Nanobody design against a Hyphomicrobiales DUF1850 protein

The target is a DUF1850 domain-containing protein from Hyphomicrobiales: MEFCLLAAGATVRLGTMALTLAWTHSIEKIRWEEDYRATPAGVVLLEDRIQGTGAGMEPPSDAKFDGKWWRYNPHVAPLPQVILRRSGMTVGDWQVCIGGANGQTCKPMGDYLPDPKADPVTLTTCP

The starting nanobody, numbered sequentially along its chain, is: QVQLVESGGGLAQAGGSLRLSCAASGRTVNDFIMAWFRQPPGKEREFVAAGRFSIDFKYYADSVKGRFTISRDNAKNTVYLQMNSLKPEDTAVYYCAAAERGPLVTASDFSYWGQGTQVTVSS

Here is the predicted structure of the unmutated complex.
């Protein structure tokens, strides 16, 4: 089971069943990361991470801080898809990170798409 | 298909309070980042507050921080905006919006919208 990106009638197979989506939060100007897994039940969000000291944020009571990152266990059932908007009005594009623990490669989502500006983009499991 | 319906707008005096409600149907609010936007007279729609309630994470525009609180009631599938210490500059049409993910302060980042509710704050 691997991930696909759907955009503007195109389907792009990512060749992985695990990836991290990353972006810069537009208000706090900090990096967010979310780990996803492709499964027969759908797209599973495994962990949220928010970079920072926590100043100006209301993190949940069960969040864990490791000195750089707040880590959260999301309580979201498997999703059939995740719809990602790319307005062009934000600090930057979504980044898609693929690879091992120390070898993850992160690229802008537009690098994967035949139309780099396509909006929206759907993250789903491939058929 | 997600539907969002706002209520609770009206007339308030400066220093007063109002609570807005956004009833969601079709999907649980826990699937989304839920947000409030507002459009003051003659101005563009601007971000107010958002929450990602699956992890109980909330964030606010600087202009409302400390005065407004976003919250939810899971049993009613409803999001609230508690507005305290109201100012005339808070006068606007307030919109409830939902996004599945995103960099989350621009109206074009949100896929689902309510019809809006008017808040008017007089001095």

Every structure and binding outcome here is a prediction from a computed model, not a measurement.

1. With binder Phe57 to Ile in CDR2 and Arg101 to Phe in CDR3, predicted binding is lower. Neither the starting design nor this variant can be placed reliably on the target, so contacts offer no explanation. The starting design remains the parent sequence.

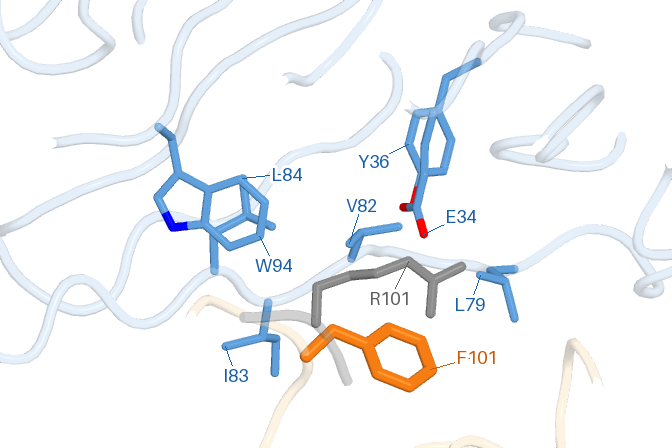
Arg101 to Phe near target Glu34, Leu84 and Trp94, with the old side chain gray, the new one orange and target residues blue. These views use one predicted model apiece and draw its polar contacts as dashes; only those that persist from model to model count as bonds in the text.

2. The variant pairing Phe57 to Ile with Arg101 to Ile is predicted to be a weaker binder than the parent sequence. Its placement is also uncertain, and neither substitution is kept.

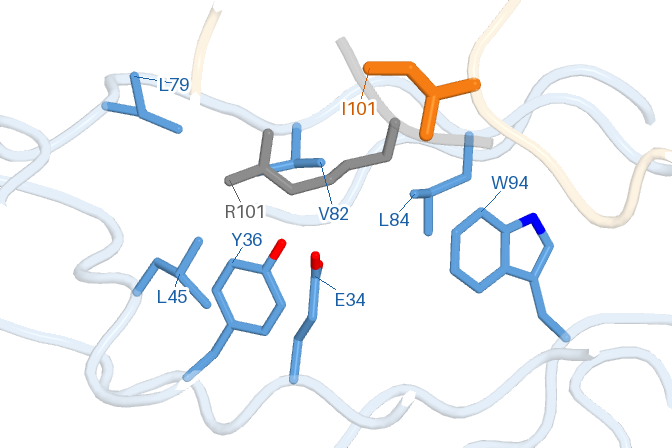
Arg101 to Ile near target Glu34, Val82 and Leu84.

3. If Phe57 goes to Val and CDR3 Glu100 to Ile, modelled binding goes down. There is no dependable complex to interpret, and the parent sequence stands.

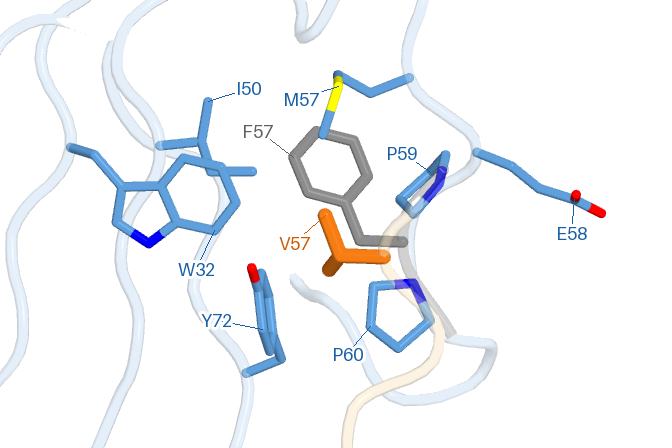
Phe57 to Val near target Trp32, Ile50 and Met57.

4. Against the parent sequence, Pro103 to Gln with Ser108 to Gly is predicted to be worse and is dropped. Both could make CDR3 more flexible, though no reliable structure supports that inference.

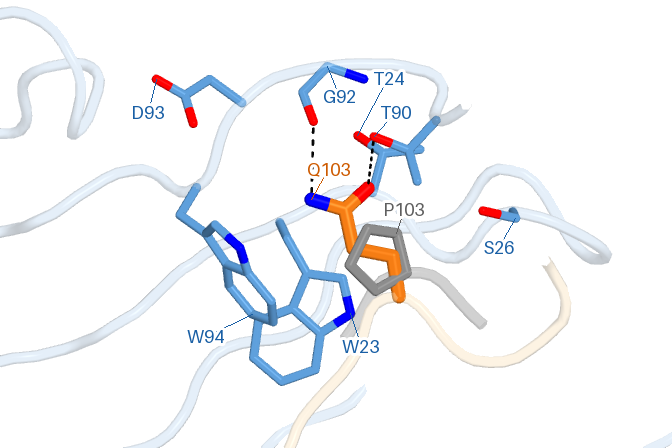
Pro103 to Gln near target Trp23 and Trp94.

5. Predicted binding, given Arg101 to Lys and Ser111 to Gly in CDR3, drops. Lysine preserves the charge, but the binding mode stays unresolved and the pair is discarded.

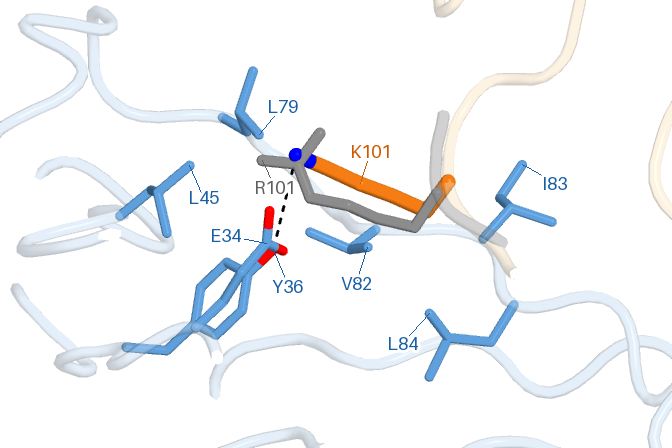
Arg101 to Lys near target Glu34, Tyr36 and Leu84.

6. With CDR2 Ile55 to Met and CDR3 Ser111 to Trp, modelled recognition of the target is poorer. The longer side chains yield no trustworthy arrangement, so the parent sequence is unchanged.

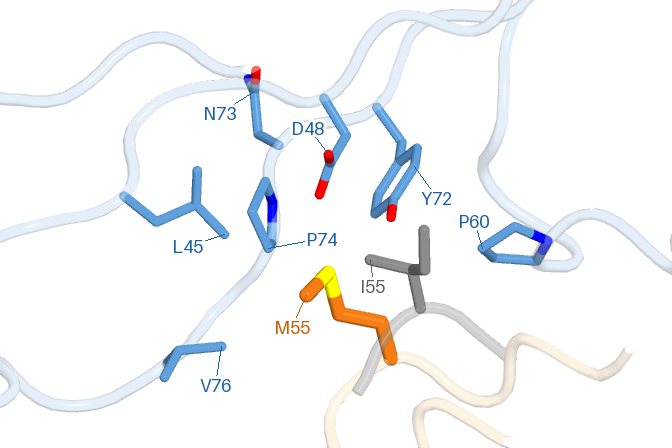
Ile55 to Met near target Asp48, Tyr72 and Pro74.

7. For Ser54 to Leu in CDR2 with Arg101 to Tyr, predicted binding is higher, and a well-defined complex appears. Leu54 rests against hydrophobic target Val76 and Leu79. Tyr101 lies against target Trp23, Leu84 and Trp94, hydrogen-bonds to Glu34, and pairs backbone to backbone with Arg85. A ring bearing a hydroxyl plausibly suits this greasy site with its one acid, but neither substitution can take sole credit. Both enter the parent sequence.

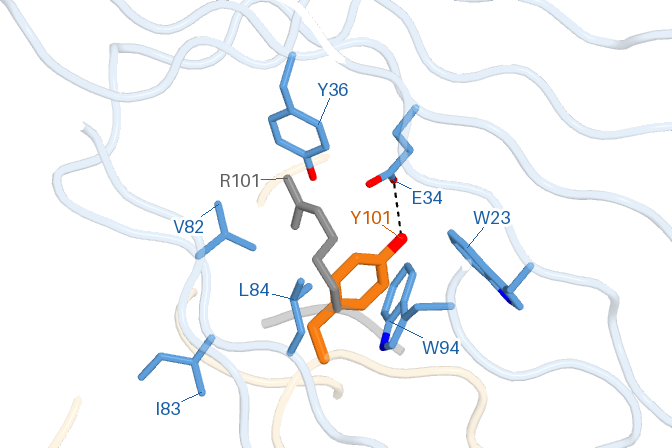
Arg101 to Tyr near target Trp23, Glu34, Leu84 and Trp94.

8. The variant with Ile55 to Leu and Ser111 to Leu is predicted to be a far weaker binder and is rejected. In the parent sequence, Ile55 sits against target Tyr72 and Pro74, while Ser111 only grazes Arg85. The variant has no reliable placement, so whether altered branching at 55 or added bulk at 111 is responsible remains unclear.

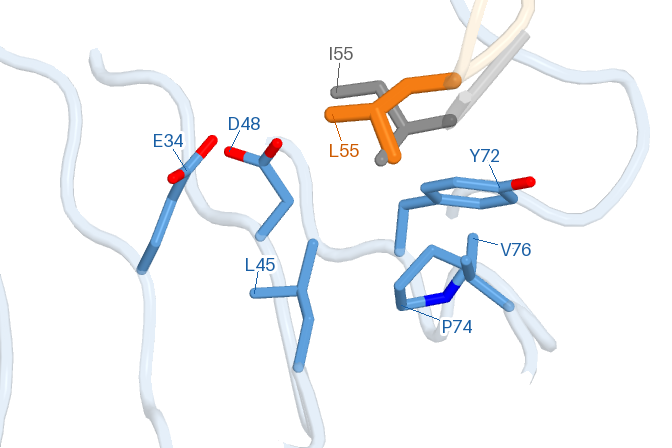
Ile55 to Leu near target Tyr72 and Pro74.

9. If Phe57 goes to Arg and Pro103 to Met, expected binding falls sharply and the complex becomes uncertain. In the parent sequence, which stands, Phe57 contacts target Trp32, Ile50, Met57, Glu58 and Pro59, and Pro103 meets target Trp23 and Trp94. These largely nonpolar surfaces probably suit rings better than charged or flexible chains.

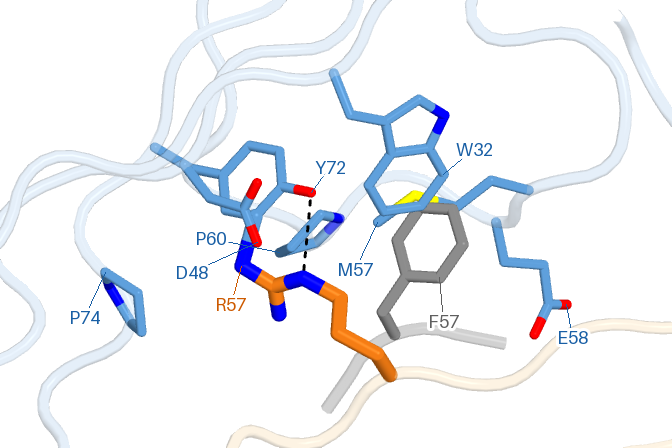
Phe57 to Arg near target Trp32, Met57 and Glu58.

10. Compared with the parent sequence, CDR2 Asp56 to Arg with CDR3 Ala99 to Asn is predicted to be better. Asp56 only skims target Glu58 and Pro60, whereas Arg56 lies on Pro60, forms a salt bridge with Asp62 and hydrogen-bonds to the Asn73 backbone. A positive charge likely suits this acidic loop. Asn99 brushes target Arg85, where alanine had no lasting contact, and binder Ile55 trades packing on target Tyr72 for a backbone hydrogen bond. Both substitutions carry forward.

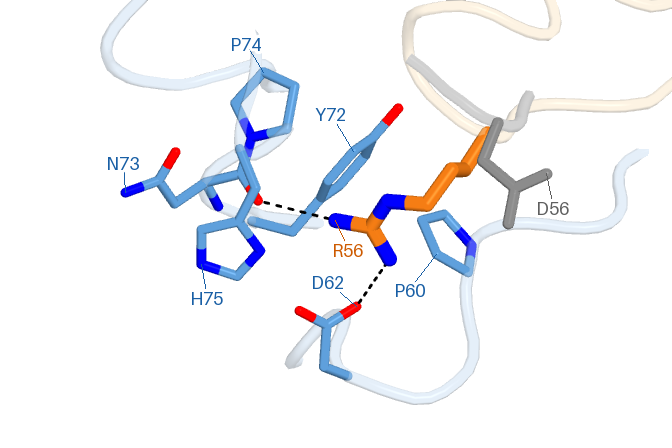
Asp56 to Arg near target Pro60, Asp62 and Asn73.

11. Modelled binding, given Glu100 to Phe and Val105 to Leu in CDR3, rises, and both are kept. Phe100 contacts target Ile83 and Arg85 as glutamate did, perhaps covering their nonpolar parts better. Leu105 retains target His25 and Ile27 but loses a backbone hydrogen bond to Ser26. Binder Asn99 and Ser111 gain hydrogen bonds to target Arg85, so some benefit may be indirect.

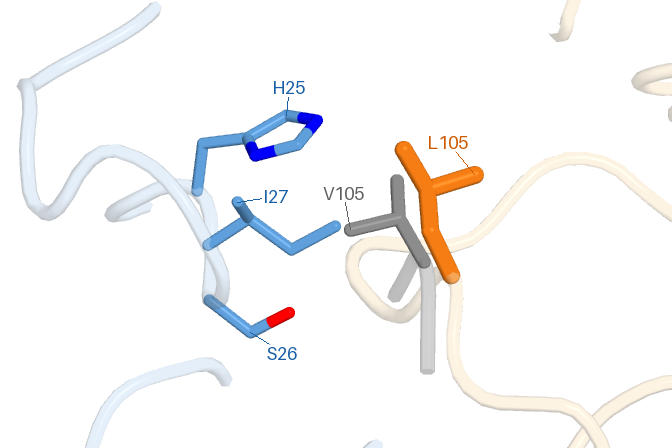
Val105 to Leu near target His25, Ser26 and Ile27.

12. With CDR2 Arg52 to Trp and CDR3 Thr106 to Arg, predicted recognition is better. Position 52 gives up target Trp23 and a salt bridge with Glu34, keeps Trp32 and adds Ile30. Arg106 hydrogen-bonds to target Thr90, whereas threonine had no consistent partner. The new packing and hydrogen bonding together may outweigh the lost charge pair. This variant becomes the parent sequence.

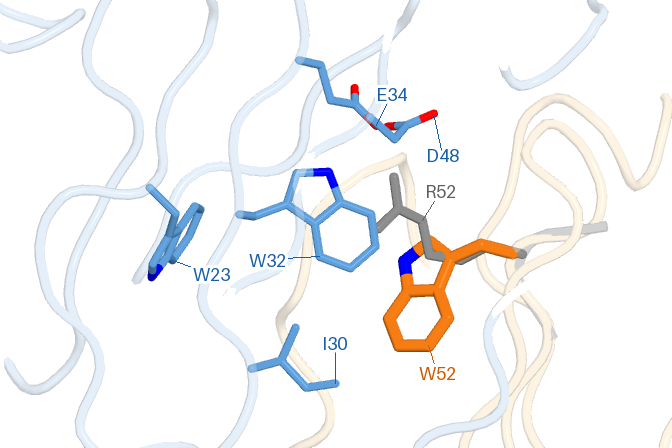
Arg52 to Trp near target Ile30, Trp32 and Glu34.

13. For Phe57 to Leu with Tyr101 to Val, computed binding is lower. Leu57 loses target Trp32 and Glu58. Val101 keeps target Leu84 and the backbone bond to Arg85, but loses Glu34, Val82, Trp94 and the backbone bond to Ile83. The smaller side chains seem to underfill both sites, and neither is kept.

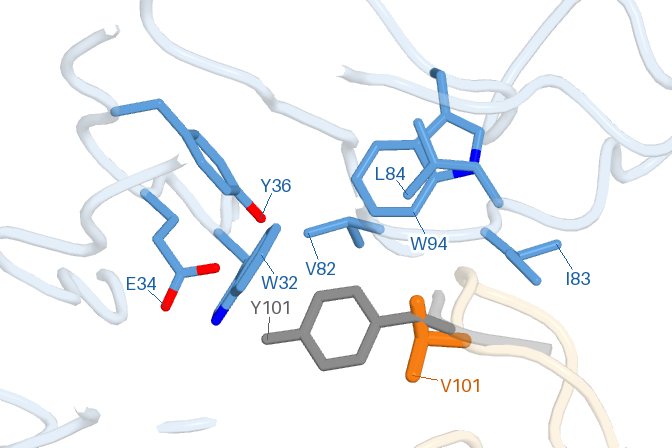
Tyr101 to Val near target Glu34, Leu84 and Trp94.

14. The variant with Leu54 to Ile and CDR3 Asp109 to Asn is predicted to bind more weakly than the parent sequence, which stays. Ile54 holds target Val76 but misses Leu79, possibly because it branches closer to the backbone. Asn109 loses the backbone hydrogen bond to target Arg85, which could also contribute.

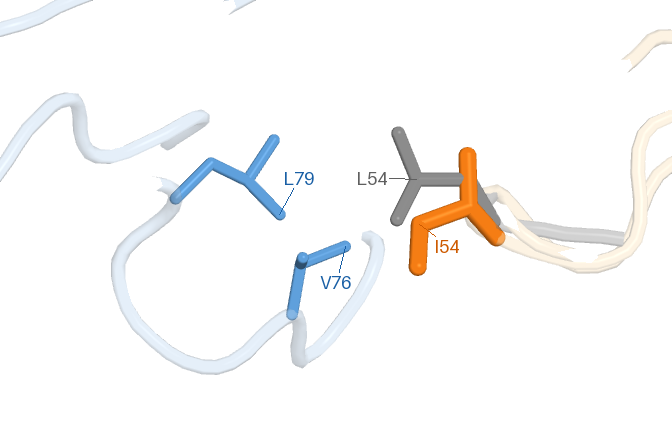
Leu54 to Ile near target Val76 and Leu79.

15. If Tyr101 goes to Asp and Arg106 back to Thr, predicted binding goes down steeply, and the pair is rejected. Asp101 makes only glancing contact with target Ile83, Leu84 and Arg85, and Thr106 loses the bond to Thr90. Earlier parent sequences tolerate Thr106, so the likelier cause is replacing a well-packed ring with an acid near target Glu34.

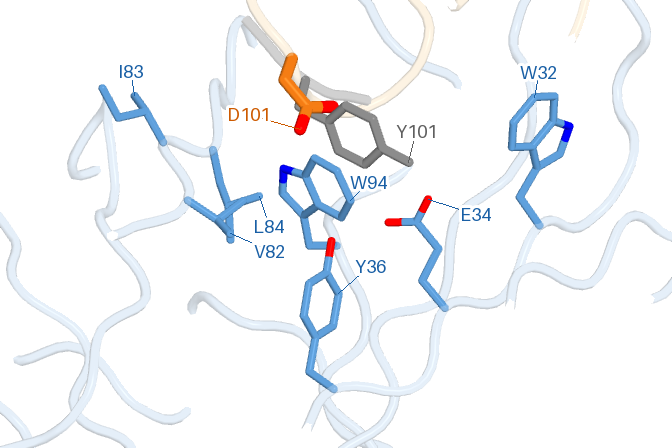
Tyr101 to Asp near target Glu34, Ile83 and Leu84.

16. Set against the parent sequence, CDR1 Arg27 to Gly with CDR3 Gly102 to Leu is predicted to be far worse and is dropped. Binder position 27 loses faint contacts with target Gln81 and Ile83. Leu102 presses on target Arg85, whereas glycine just brushed Trp94. These contacts hardly explain so large a loss, though shifts elsewhere suggest that leucine may distort CDR3.

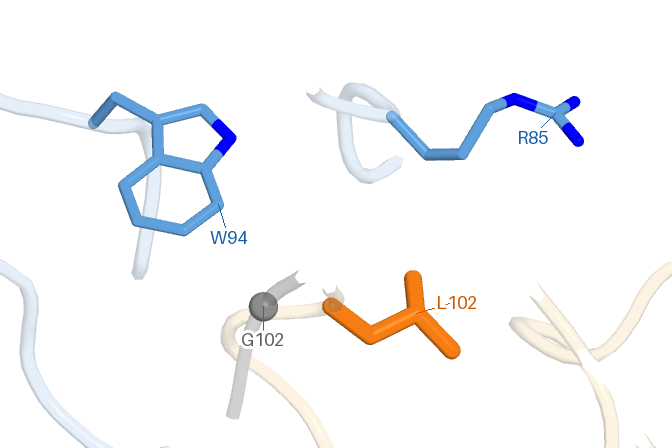
Gly102 to Leu near target Arg85 and Trp94.

17. Expected binding, given Leu54 to Lys and CDR3 Leu104 to Trp, drops. Lys54 still reaches target Val76 and Leu79 but brings a charge to that nonpolar patch. Trp104 keeps target Trp23 and Ser87 while exchanging Val91 for Arg85 and Arg86, and binder Asp109 loses its backbone bond to Arg85. Either charge or bulk could be responsible, and neither substitution is kept.

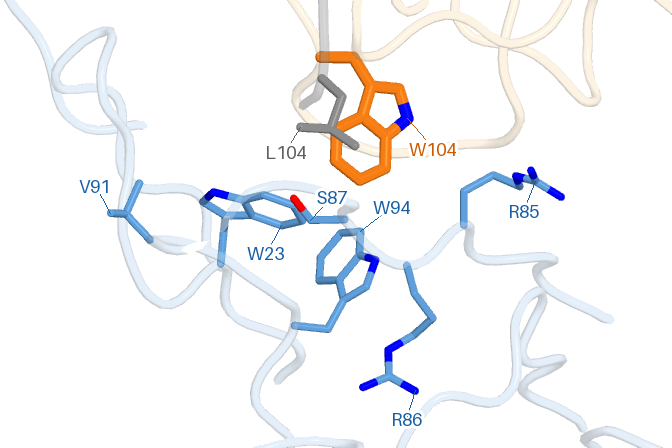
Leu104 to Trp near target Trp23, Arg85, Ser87 and Val91.

The best design is variant 12, predicted to bind far better than the start. It carries Arg52 to Trp, Ser54 to Leu, Asp56 to Arg, Ala99 to Asn, Glu100 to Phe, Arg101 to Tyr, Val105 to Leu and Thr106 to Arg.

Its sequence is: QVQLVESGGGLAQAGGSLRLSCAASGRTVNDFIMAWFRQPPGKEREFVAAGWFLIRFKYYADSVKGRFTISRDNAKNTVYLQMNSLKPEDTAVYYCAANFYGPLLRASDFSYWGQGTQVTVSS

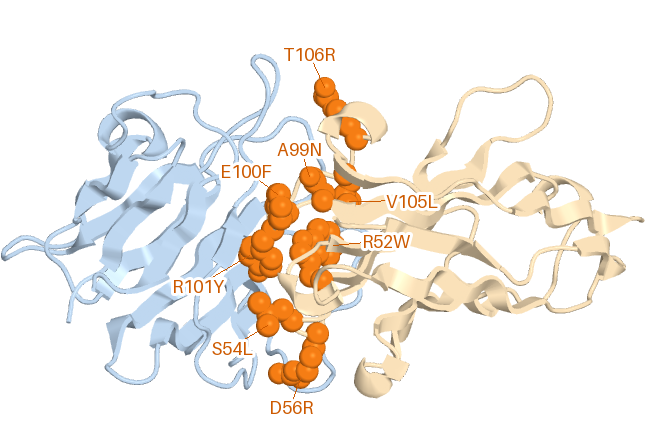
The final complex, with the target pale blue, the binder pale orange and side chains that differ from the start as orange spheres.

The predictions favor a largely hydrophobic interface built from CDR2 and CDR3, although paired substitutions leave individual contributions inferred. In CDR2, they favor aromatics at 52 and 57 against target Trp32, leucine at 54 across Val76 and Leu79, isoleucine at 55 on Pro74, and arginine at 56 beside Asp62. Binder Lys58 and framework Tyr60 add backbone pairing with target Glu58 and Gly56.

In CDR3, they favor tyrosine at 101, bonding to target Glu34 while covering Val82, Leu84 and Trp94. Around it, the preferred design has phenylalanine at 100 on target Ile83, glycine at 102, and proline and leucine at 103 and 104 against Trp23. Binder Asn99 and Asp109 hydrogen-bond to target Arg85, and binder Arg106 to target Thr90.

The models argue against charged residues at 54, 57 or 101, smaller aliphatic replacements for the rings at 57 and 101, and added bulk at 102 or 104. Even swaps between leucine and isoleucine at 54 and 55 deserve caution, since both occur in variants predicted to bind less well.